Side-chain substitutions in a minibinder against a phasin domain-containing protein

The target is a phasin domain-containing protein from Sphingomonadales.

Target sequence: MAKDPGKGSIDDMAEPLKAAGEAMKASGQKAAENSAALATRVIDHAEANTREAFAALRAAAQANSLPEVLELQTRYMQEQGNRSMTQVKEISEMIARFGRDSIETFKR

Starting binder: SKKEEKLESVVSILTSQFDDPINKILDSDGENSLLKFFQILEFGIQRYILIDIVKDKVDKEDDN

Folding the sequences together gives this model.
């Protein structure tokens, strides 16, 4: 098999990874000292996302046509988009709850 | 060259599907940077692997 087409796909990954690193830096100060419960929920979400991502990749690998790959990928992106939004909402609510608990401790 | 044009077209469509979710994650006001990092990292890995799967299917279509 020729591997020449799409060789630049590794270069294409650099921008998403760079953006992820910058987002981590920008948000890290506020998220510093996350509790063990918060870290555990983030890891649980990463595991669920990875499981669903590999299920979608297996389905794409088994597909019999390029249109089927596109349909499967479109469905996965919709499902992952919804799942990601739910994950962000849950984590944000946990952080807000920790902040309210800290304020109540020092209230007086 | 037809094979290359088909591959380029499909890769373009797939790549565009990742841009909106990644930008939404980067633009979100969520406070946990580790969650954002893992979500974006997973999208990058999936895009990379998916493109390799598509390349293999384009090659196999020509064999039939």
């Amino acid at each position: 098999m020729a591997k020449d087409p799409g060789k630049g796909s590794i270069d294409d990954m650099a921008e998403p990874l760079k953006a992820a690193g910058e987002a981590m830096k920008a948000s890290g100060q506020k998220a510093a000292e996350n509790s063990a419960a918060l870290a555990t929920r983030v890891i649980d979400h990463a595991e669920a996302n990875t499981r669903e991502a590999f299920a979608a990749l297996r389905a794409a690998a088994q597909a019999n046509s390029l249109p089927e790959v596109l349909e499967l990928q479109t469905r996965y992106m919709q499902e992952q988009g919804n799942r990601s939004m739910t994950q962000v909402k849950e984590i944000s609510e946990m952080i807000a709850r920790f902040g309210r608990d800290s304020i109540e401790t020092f209230k007086r | 060259s037809k094979k290359e044009e088909k591959l380029e077209s499909v890769v373009s469509i797939l790549t565009s599907q990742f841009d909106d979710p990644i930008n939404k994650i980067l633009d979100s006001d969520g406070e946990n940077s580790l969650l954002k990092f893992f979500q974006i990292l997973e999208f990058g890995i999936q895009r990379y692997i998916l493109i390799d799967i598509v390349k293999d299917k384009v090659d196999k279509e020509d064999d039939n």

Every structure and binding effect described here is computed, not measured.

1. The starting design is the current lead, and we apply E31D/Q46A. Binder loop residue Glu31 only grazes target Ser92, while Gln46 in helix 2 lies against target Ala53, Leu57 and Tyr76 and hydrogen-bonds to that tyrosine. The model predicts impaired binding. The variant has no reliable pose. Shortening Gln46 plausibly costs both packing and a polar contact, but the two substitutions cannot be separated.

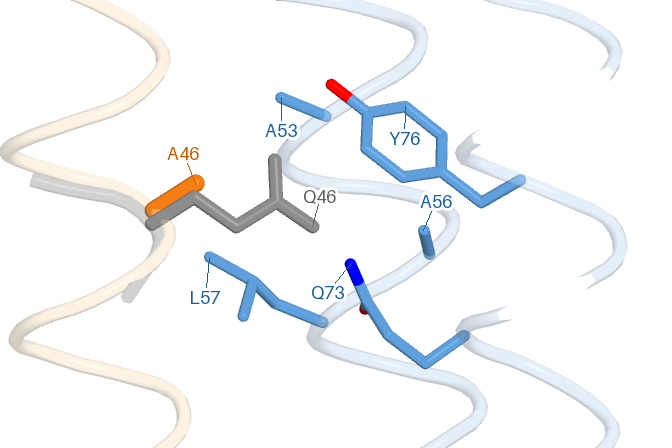
Q46A beside target Ala53, Leu57 and Tyr76, with the old side chain gray, the new one orange and target residues blue. The close-ups each come from a single predicted structure, whose polar contacts are dashed; only those that persist from model to model count as bonds in the text.

2. L35I/Q39E alters helix 2. Binder Leu35 nestles among target Val42, Gln87, Val88 and Ile91, and binder Gln39 hydrogen-bonds to target Gln87. The predicted interface is likely worse than that of the current lead. The binder cannot be placed with confidence, so the cause could be isoleucine's branching near the backbone, glutamate's charge, or both.

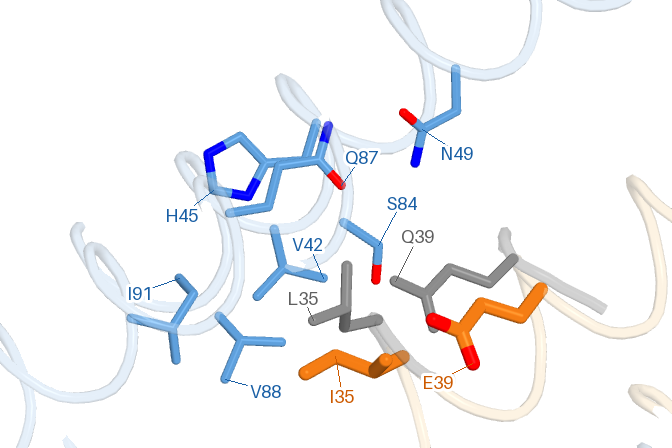
L35I/Q39E with target Val42, Gln87, Val88 and Ile91.

3. In N32Y/F38R, binder loop residue Asn32 starts against target Ile91, and Phe38 in helix 2 against target Val42 and Ala46. Here is the call: predicted binding is down. No dependable pose emerges. Arginine would bring charge to a nonpolar patch, a reasonable suspect, although the bulky tyrosine may also contribute.

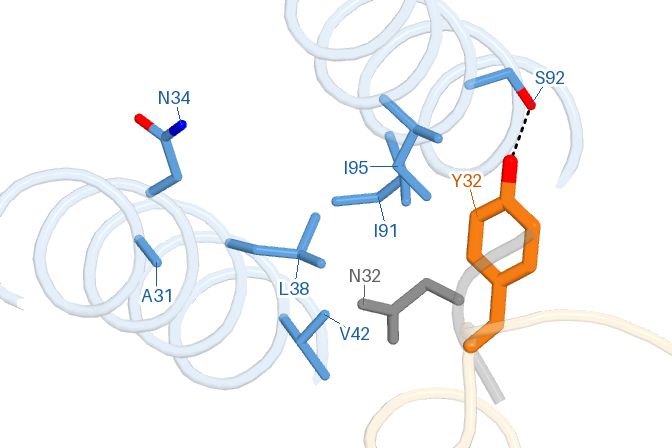
N32Y with target Leu38, Val42, Ile91 and Ile95.

4. E4Q/L35S pairs binder Glu4, a helix 1 residue without a lasting target contact, with Leu35, which touches target Val42, Gln87, Val88 and Ile91. As modeled, the pair appears to leave binding about the same. Gln4 stays unengaged, and Ser35 keeps only target Val42. The pose shifts: binder Gln39 moves its hydrogen bond from target Gln87 to Ser84, and binder Val10 leaves target Leu70. Rearrangement may compensate for the missing leucine. Neither substitution is kept.

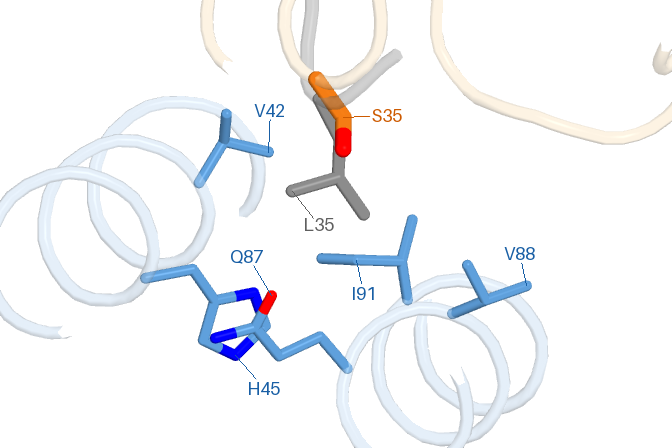
L35S with target Val42, Gln87, Val88 and Ile91.

5. K57E reverses a charge late in helix 2. Binder Lys57 hydrogen-bonds to the backbone of target Ala61 and Ala63 and rests against both, as well as Val69. The model's output is weaker binding. There is no trustworthy pose to inspect, but glutamate cannot donate hydrogen bonds to backbone carbonyls and may be repelled by them.

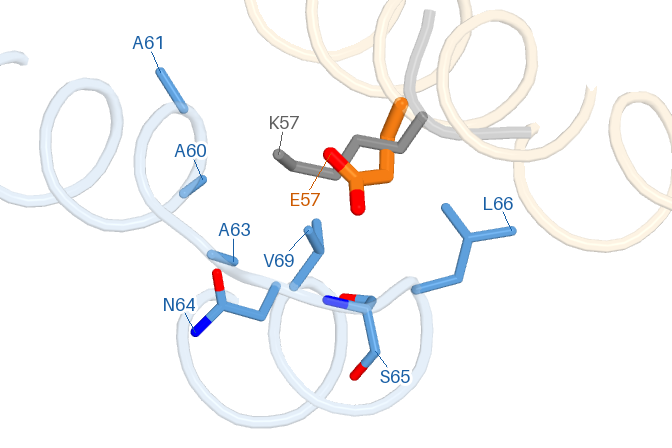
K57E with target Ala61, Ala63 and Val69.

6. V10I adds a carbon to binder Val10, which meets target Leu70 from helix 1. The predicted interface is likely on a par with the current lead's. Ile10 reaches target Leu66 as well as Leu70, and binder Lys57 also picks up that Leu66. The extra nonpolar contact apparently adds little, and valine stays.

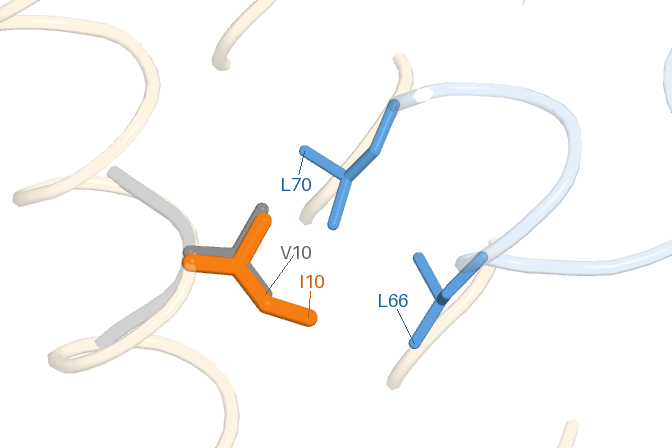
V10I with target Leu66 and Leu70.

7. E42V/K57A removes two charges from helix 2. Binder Glu42 touches target Asn49 and Ala53 and hydrogen-bonds to Tyr76, while binder Lys57 holds the target backbone at Ala61 and Ala63. The call is that predicted binding is flat. In a shifted pose, Val42 of the binder meets target Thr50, Ala57 meets target Leu66, and binder Gln39 gains a hydrogen bond to target Asn49. New contacts may offset the lost ones, so the lysine is not indispensable in this setting. The lead is unchanged.

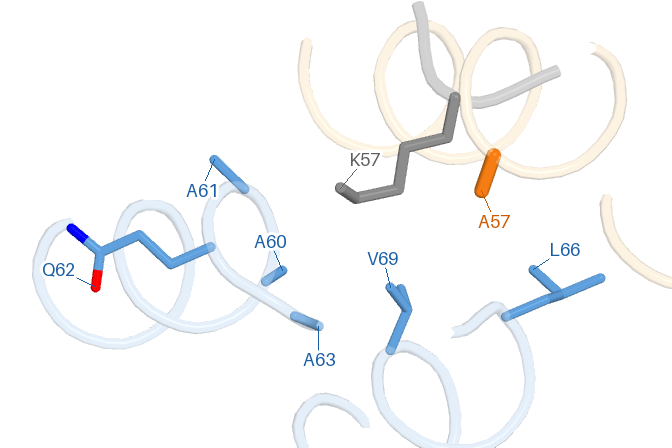
K57A with target Ala61, Ala63, Leu66 and Val69.

8. E31M/Q46A returns to binder Glu31, at the fringe of target Ser92, and binder Gln46, against target Ala53, Leu57 and Tyr76. The model predicts impaired binding. It finds no convincing pose. Q46A is shared with round 1, which points toward the lost glutamine, but both rounds also remove Glu31.

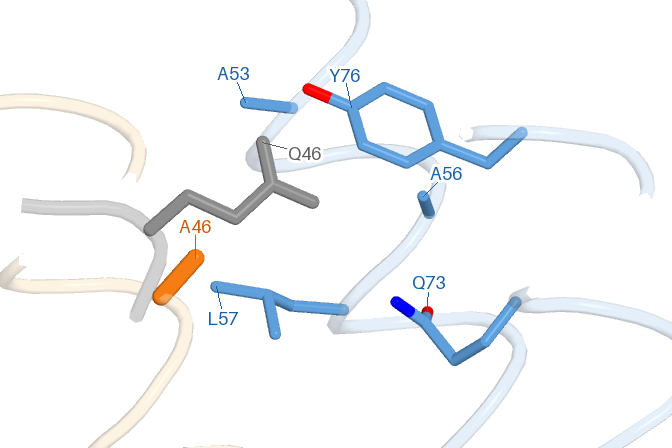
Q46A with target Ala53, Leu57, Gln73 and Tyr76.

9. L26N puts a polar side chain in helix 1, where binder Leu26 just brushes target Ala19. The computed interface is likely equal to that of the current lead. Asn26 makes no persistent contact, suggesting that this peripheral position has little to lose. The substitution is not carried forward.

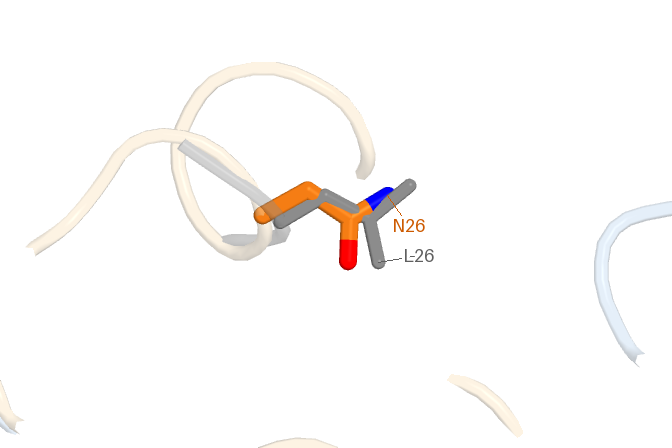
L26N, with the old binder laid onto the new pose and no target residue close enough to draw.

10. N32S/R47Y changes binder Asn32, in the loop against target Ile91, and Arg47 in helix 2, which touches target Asp12 and hydrogen-bonds to its backbone. Modeled together, they appear to enhance binding greatly, and the variant becomes the current lead. Tyr47 lies against target Ile10 and Asp11, while Ser32 only skims target Val42 and Ile91. Helix 1 joins in: binder Thr15 and Phe18 reach target Ile10, and binder Asp19 reaches target Ser9. Meanwhile binder Leu35 loses target Val88 and Ile91, and Gln39 loses its bond to target Gln87. The aromatic ring may help gather the target's N-terminal stretch against both helices, though neither substitution is tested alone.

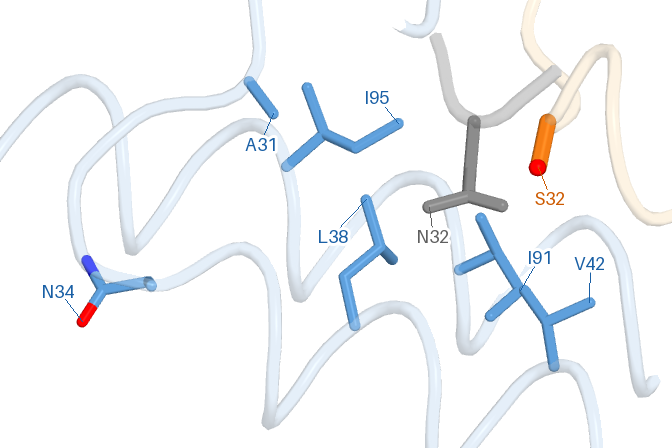
N32S with target Leu38, Val42 and Ile91.

11. I40V/Y48K alters helix 2, where binder Ile40 touches target Pro16 and binder Tyr48 hydrogen-bonds to the backbone of target Asp11. Here the call is that predicted binding holds level. Val40 contacts target Pro16, Leu17 and Ala20, and Lys48 lies along target Met13. Binder Glu31 gains a hydrogen bond to target Ser84 as binder Gly30 loses one to target Ser92. Gains and losses seem to cancel, and the lead stands.

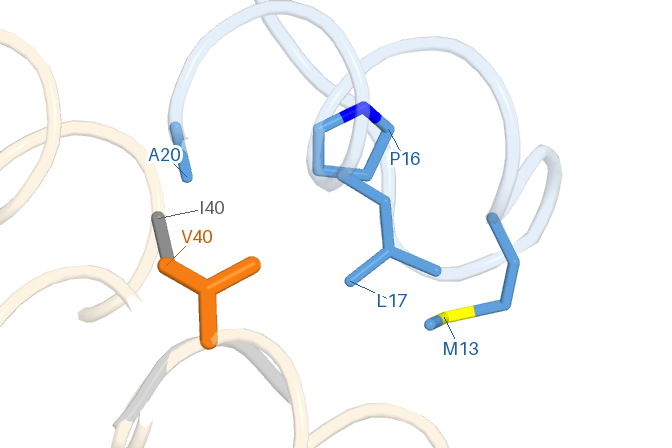
I40V with target Pro16, Leu17 and Ala20.

12. I40Y/K57Y places tyrosines at binder Ile40, beside target Pro16, and binder Lys57, beside target Ala61, Ala63 and Val69. In the model, this pair appears to impair binding severely. No pose is credible. Both positions have accepted smaller residues, so ring bulk at either is a plausible cause.

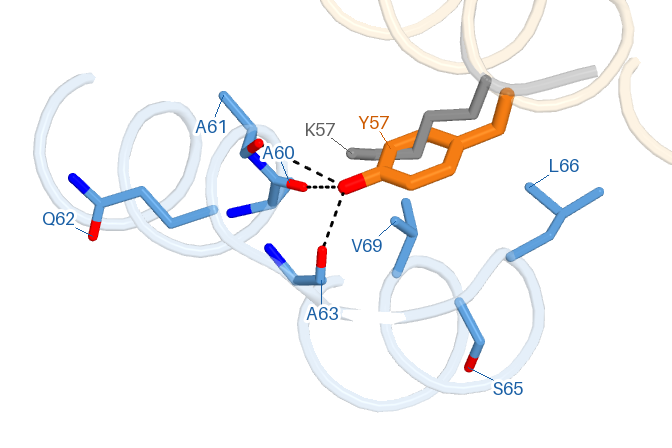
K57Y with target Ala61, Ala63 and Val69.

13. G44L adds a side chain to helix 2, where binder Gly44 lightly touches target Ile10 and Met13. The model's output is reduced binding. Leu44 finds no stable partner, and binder Thr15 and Asp19 lose their contacts with target Ser9 and Ile10, including a hydrogen bond to the backbone. Glycine probably leaves room for this stretch of the target to settle.

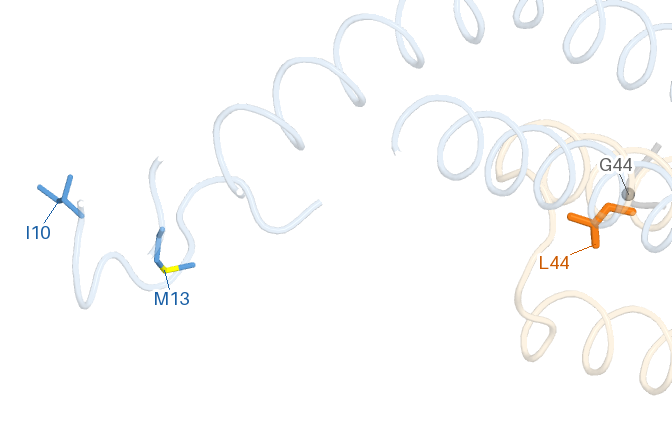
G44L with target Ile10 and Met13.

14. V10L/F37V enlarges binder Val10 in helix 1, now against target Leu66, and shrinks Phe37 in helix 2, which covers target Leu17, Ala20 and Met24. The predicted interface likely matches the current lead's. Leu10 adds target Leu70, while Val37 keeps target Ala20 and Met24 but gives up Leu17. Both sites may tolerate varied nonpolar residues, or the effects may cancel. Neither substitution is retained.

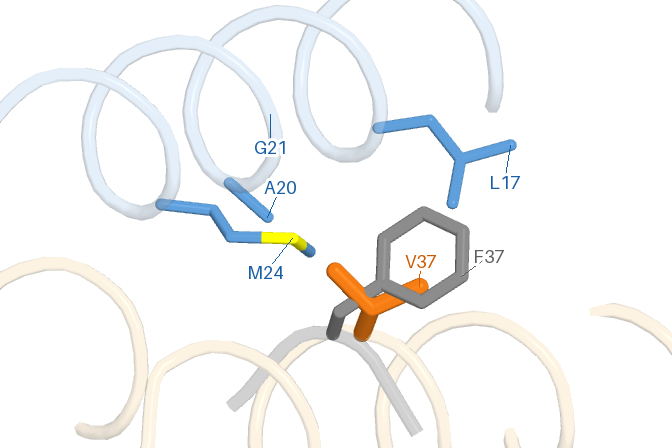
F37V with target Leu17, Ala20 and Met24.

15. V10T/V54K replaces two binder valines, one on each helix, that both touch target Leu66. Here is the call: predicted binding is sharply down. The model cannot settle on a pose. A hydroxyl and a charge probably make poor neighbors for that leucine, though their shares of the loss are unknown.

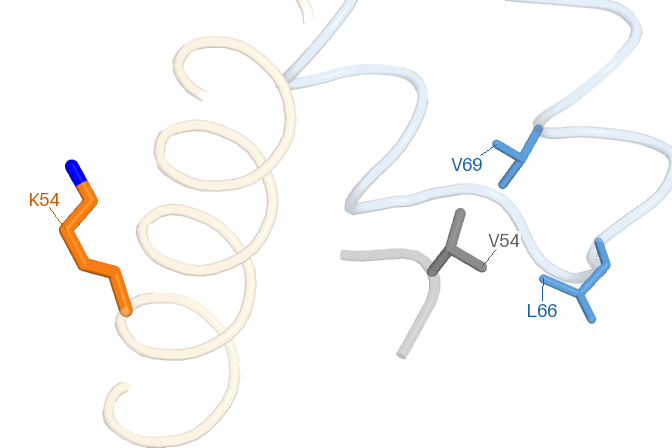
V54K with target Leu66 and Val69, the variant laid onto the earlier design's pose.

16. F18Y adds a hydroxyl to binder Phe18 in helix 1, whose ring contacts target Ile10, Gln73 and Met77. As modeled, it appears to enhance binding, and it joins the current lead. Tyr18 keeps target Ile10 and Met77 and now hydrogen-bonds to Gln73. Nearby, binder Thr15 gains target Asp11 and binder Ile22 gains target Gly8, while binder Asp19 releases target Ser9 and Ile10. The likely benefit is a polar bond added without sacrificing the ring's packing.

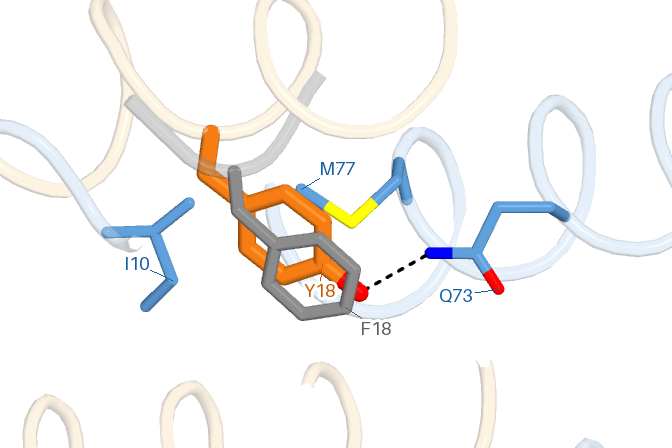
F18Y with target Ile10, Gln73 and Met77.

17. L34M/E42T changes helix 2. Binder Leu34 sits against target Met24 and Val42, and binder Glu42 now touches target Asn49 and hydrogen-bonds to Thr50. The model predicts improved binding, and both substitutions enter the lead. Met34 keeps leucine's partners and adds target Ala39, while Thr42 retains only target Asn49. Binder Tyr48 loses its bond to the backbone of target Asp11. Flexible methionine may fit the nonpolar patch better, or removing the charge may help; this round cannot tell us which.

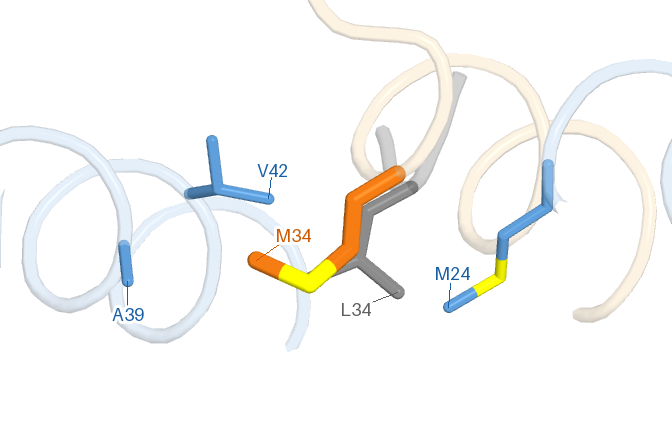
L34M with target Met24, Ala39 and Val42.

18. E31M/Q39N changes binder Glu31, whose loop now rests on target Val88, and Gln39 in helix 2, again hydrogen-bonded to target Gln87. The predicted interface is likely far worse than that of the current lead. Met31 still touches target Val88, but the shorter Asn39 bonds to target Asn49 instead. Binder Pro21, Met34 and Leu35 lose target Met77, Ala39 and Val88, respectively, although binder Ile13 gains target Leu70 and Phe43 gains target Tyr76. These exchanges do not clearly explain so large a drop.

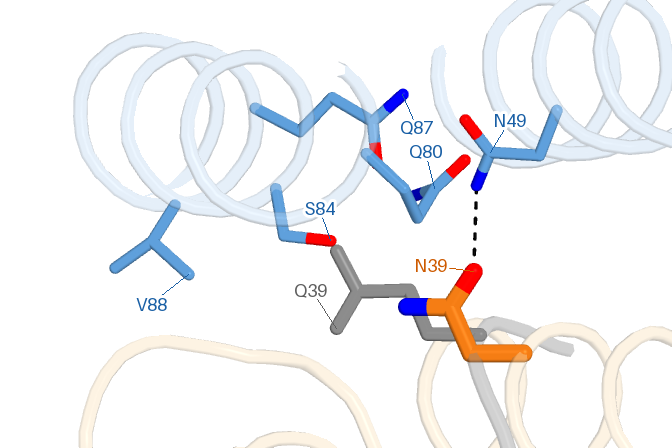
Q39N with target Asn49, Gln87 and Val88.

The best design is the lead from round 17, carrying F18Y/N32S/L34M/E42T/R47Y. It is predicted to bind far better than the start, with a confidently modeled interface.

Final binder: SKKEEKLESVVSILTSQYDDPINKILDSDGESSMLKFFQILTFGIQYYILIDIVKDKVDKEDDN

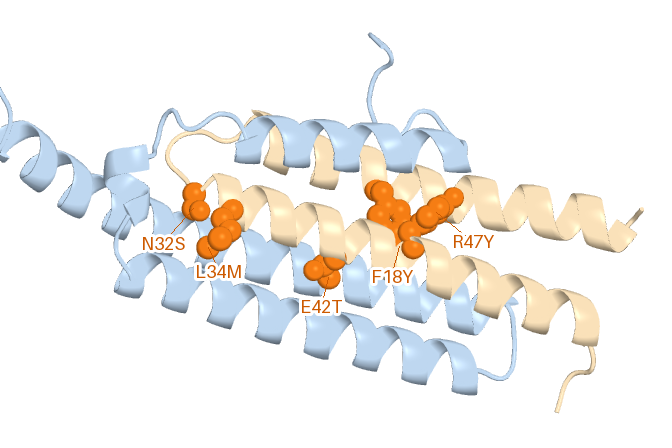
The final complex, with the target pale blue, the binder pale orange and side chains that differ from the start as orange spheres.

What does this target want? The predictions favor a long nonpolar face with a few well-placed hydrogen bonds. On binder helix 2, Met34, Leu35 and Phe38 surround target Val42, Phe43 meets target Met77, and Ile49, Leu50 and Ile53 cover target Leu57. The favored additions are tyrosine at binder position 18, bonding to target Gln73, and two pairs whose members remain unseparated: Tyr47, against target Ile10, with a small Ser32, and Met34 with an uncharged Thr42.

The predictions also favor keeping glycine at binder position 44 and, more tentatively, nonpolar residues at 10 and 54. Binder Glu31, Gln39 and Gln46 are best left alone, although that evidence comes only from paired substitutions. Avoid leucine at binder position 44 and glutamate at 57, and be wary of charge at 38 and large rings at 32, 40 or 57. An extra contact alone does not ensure better predicted binding.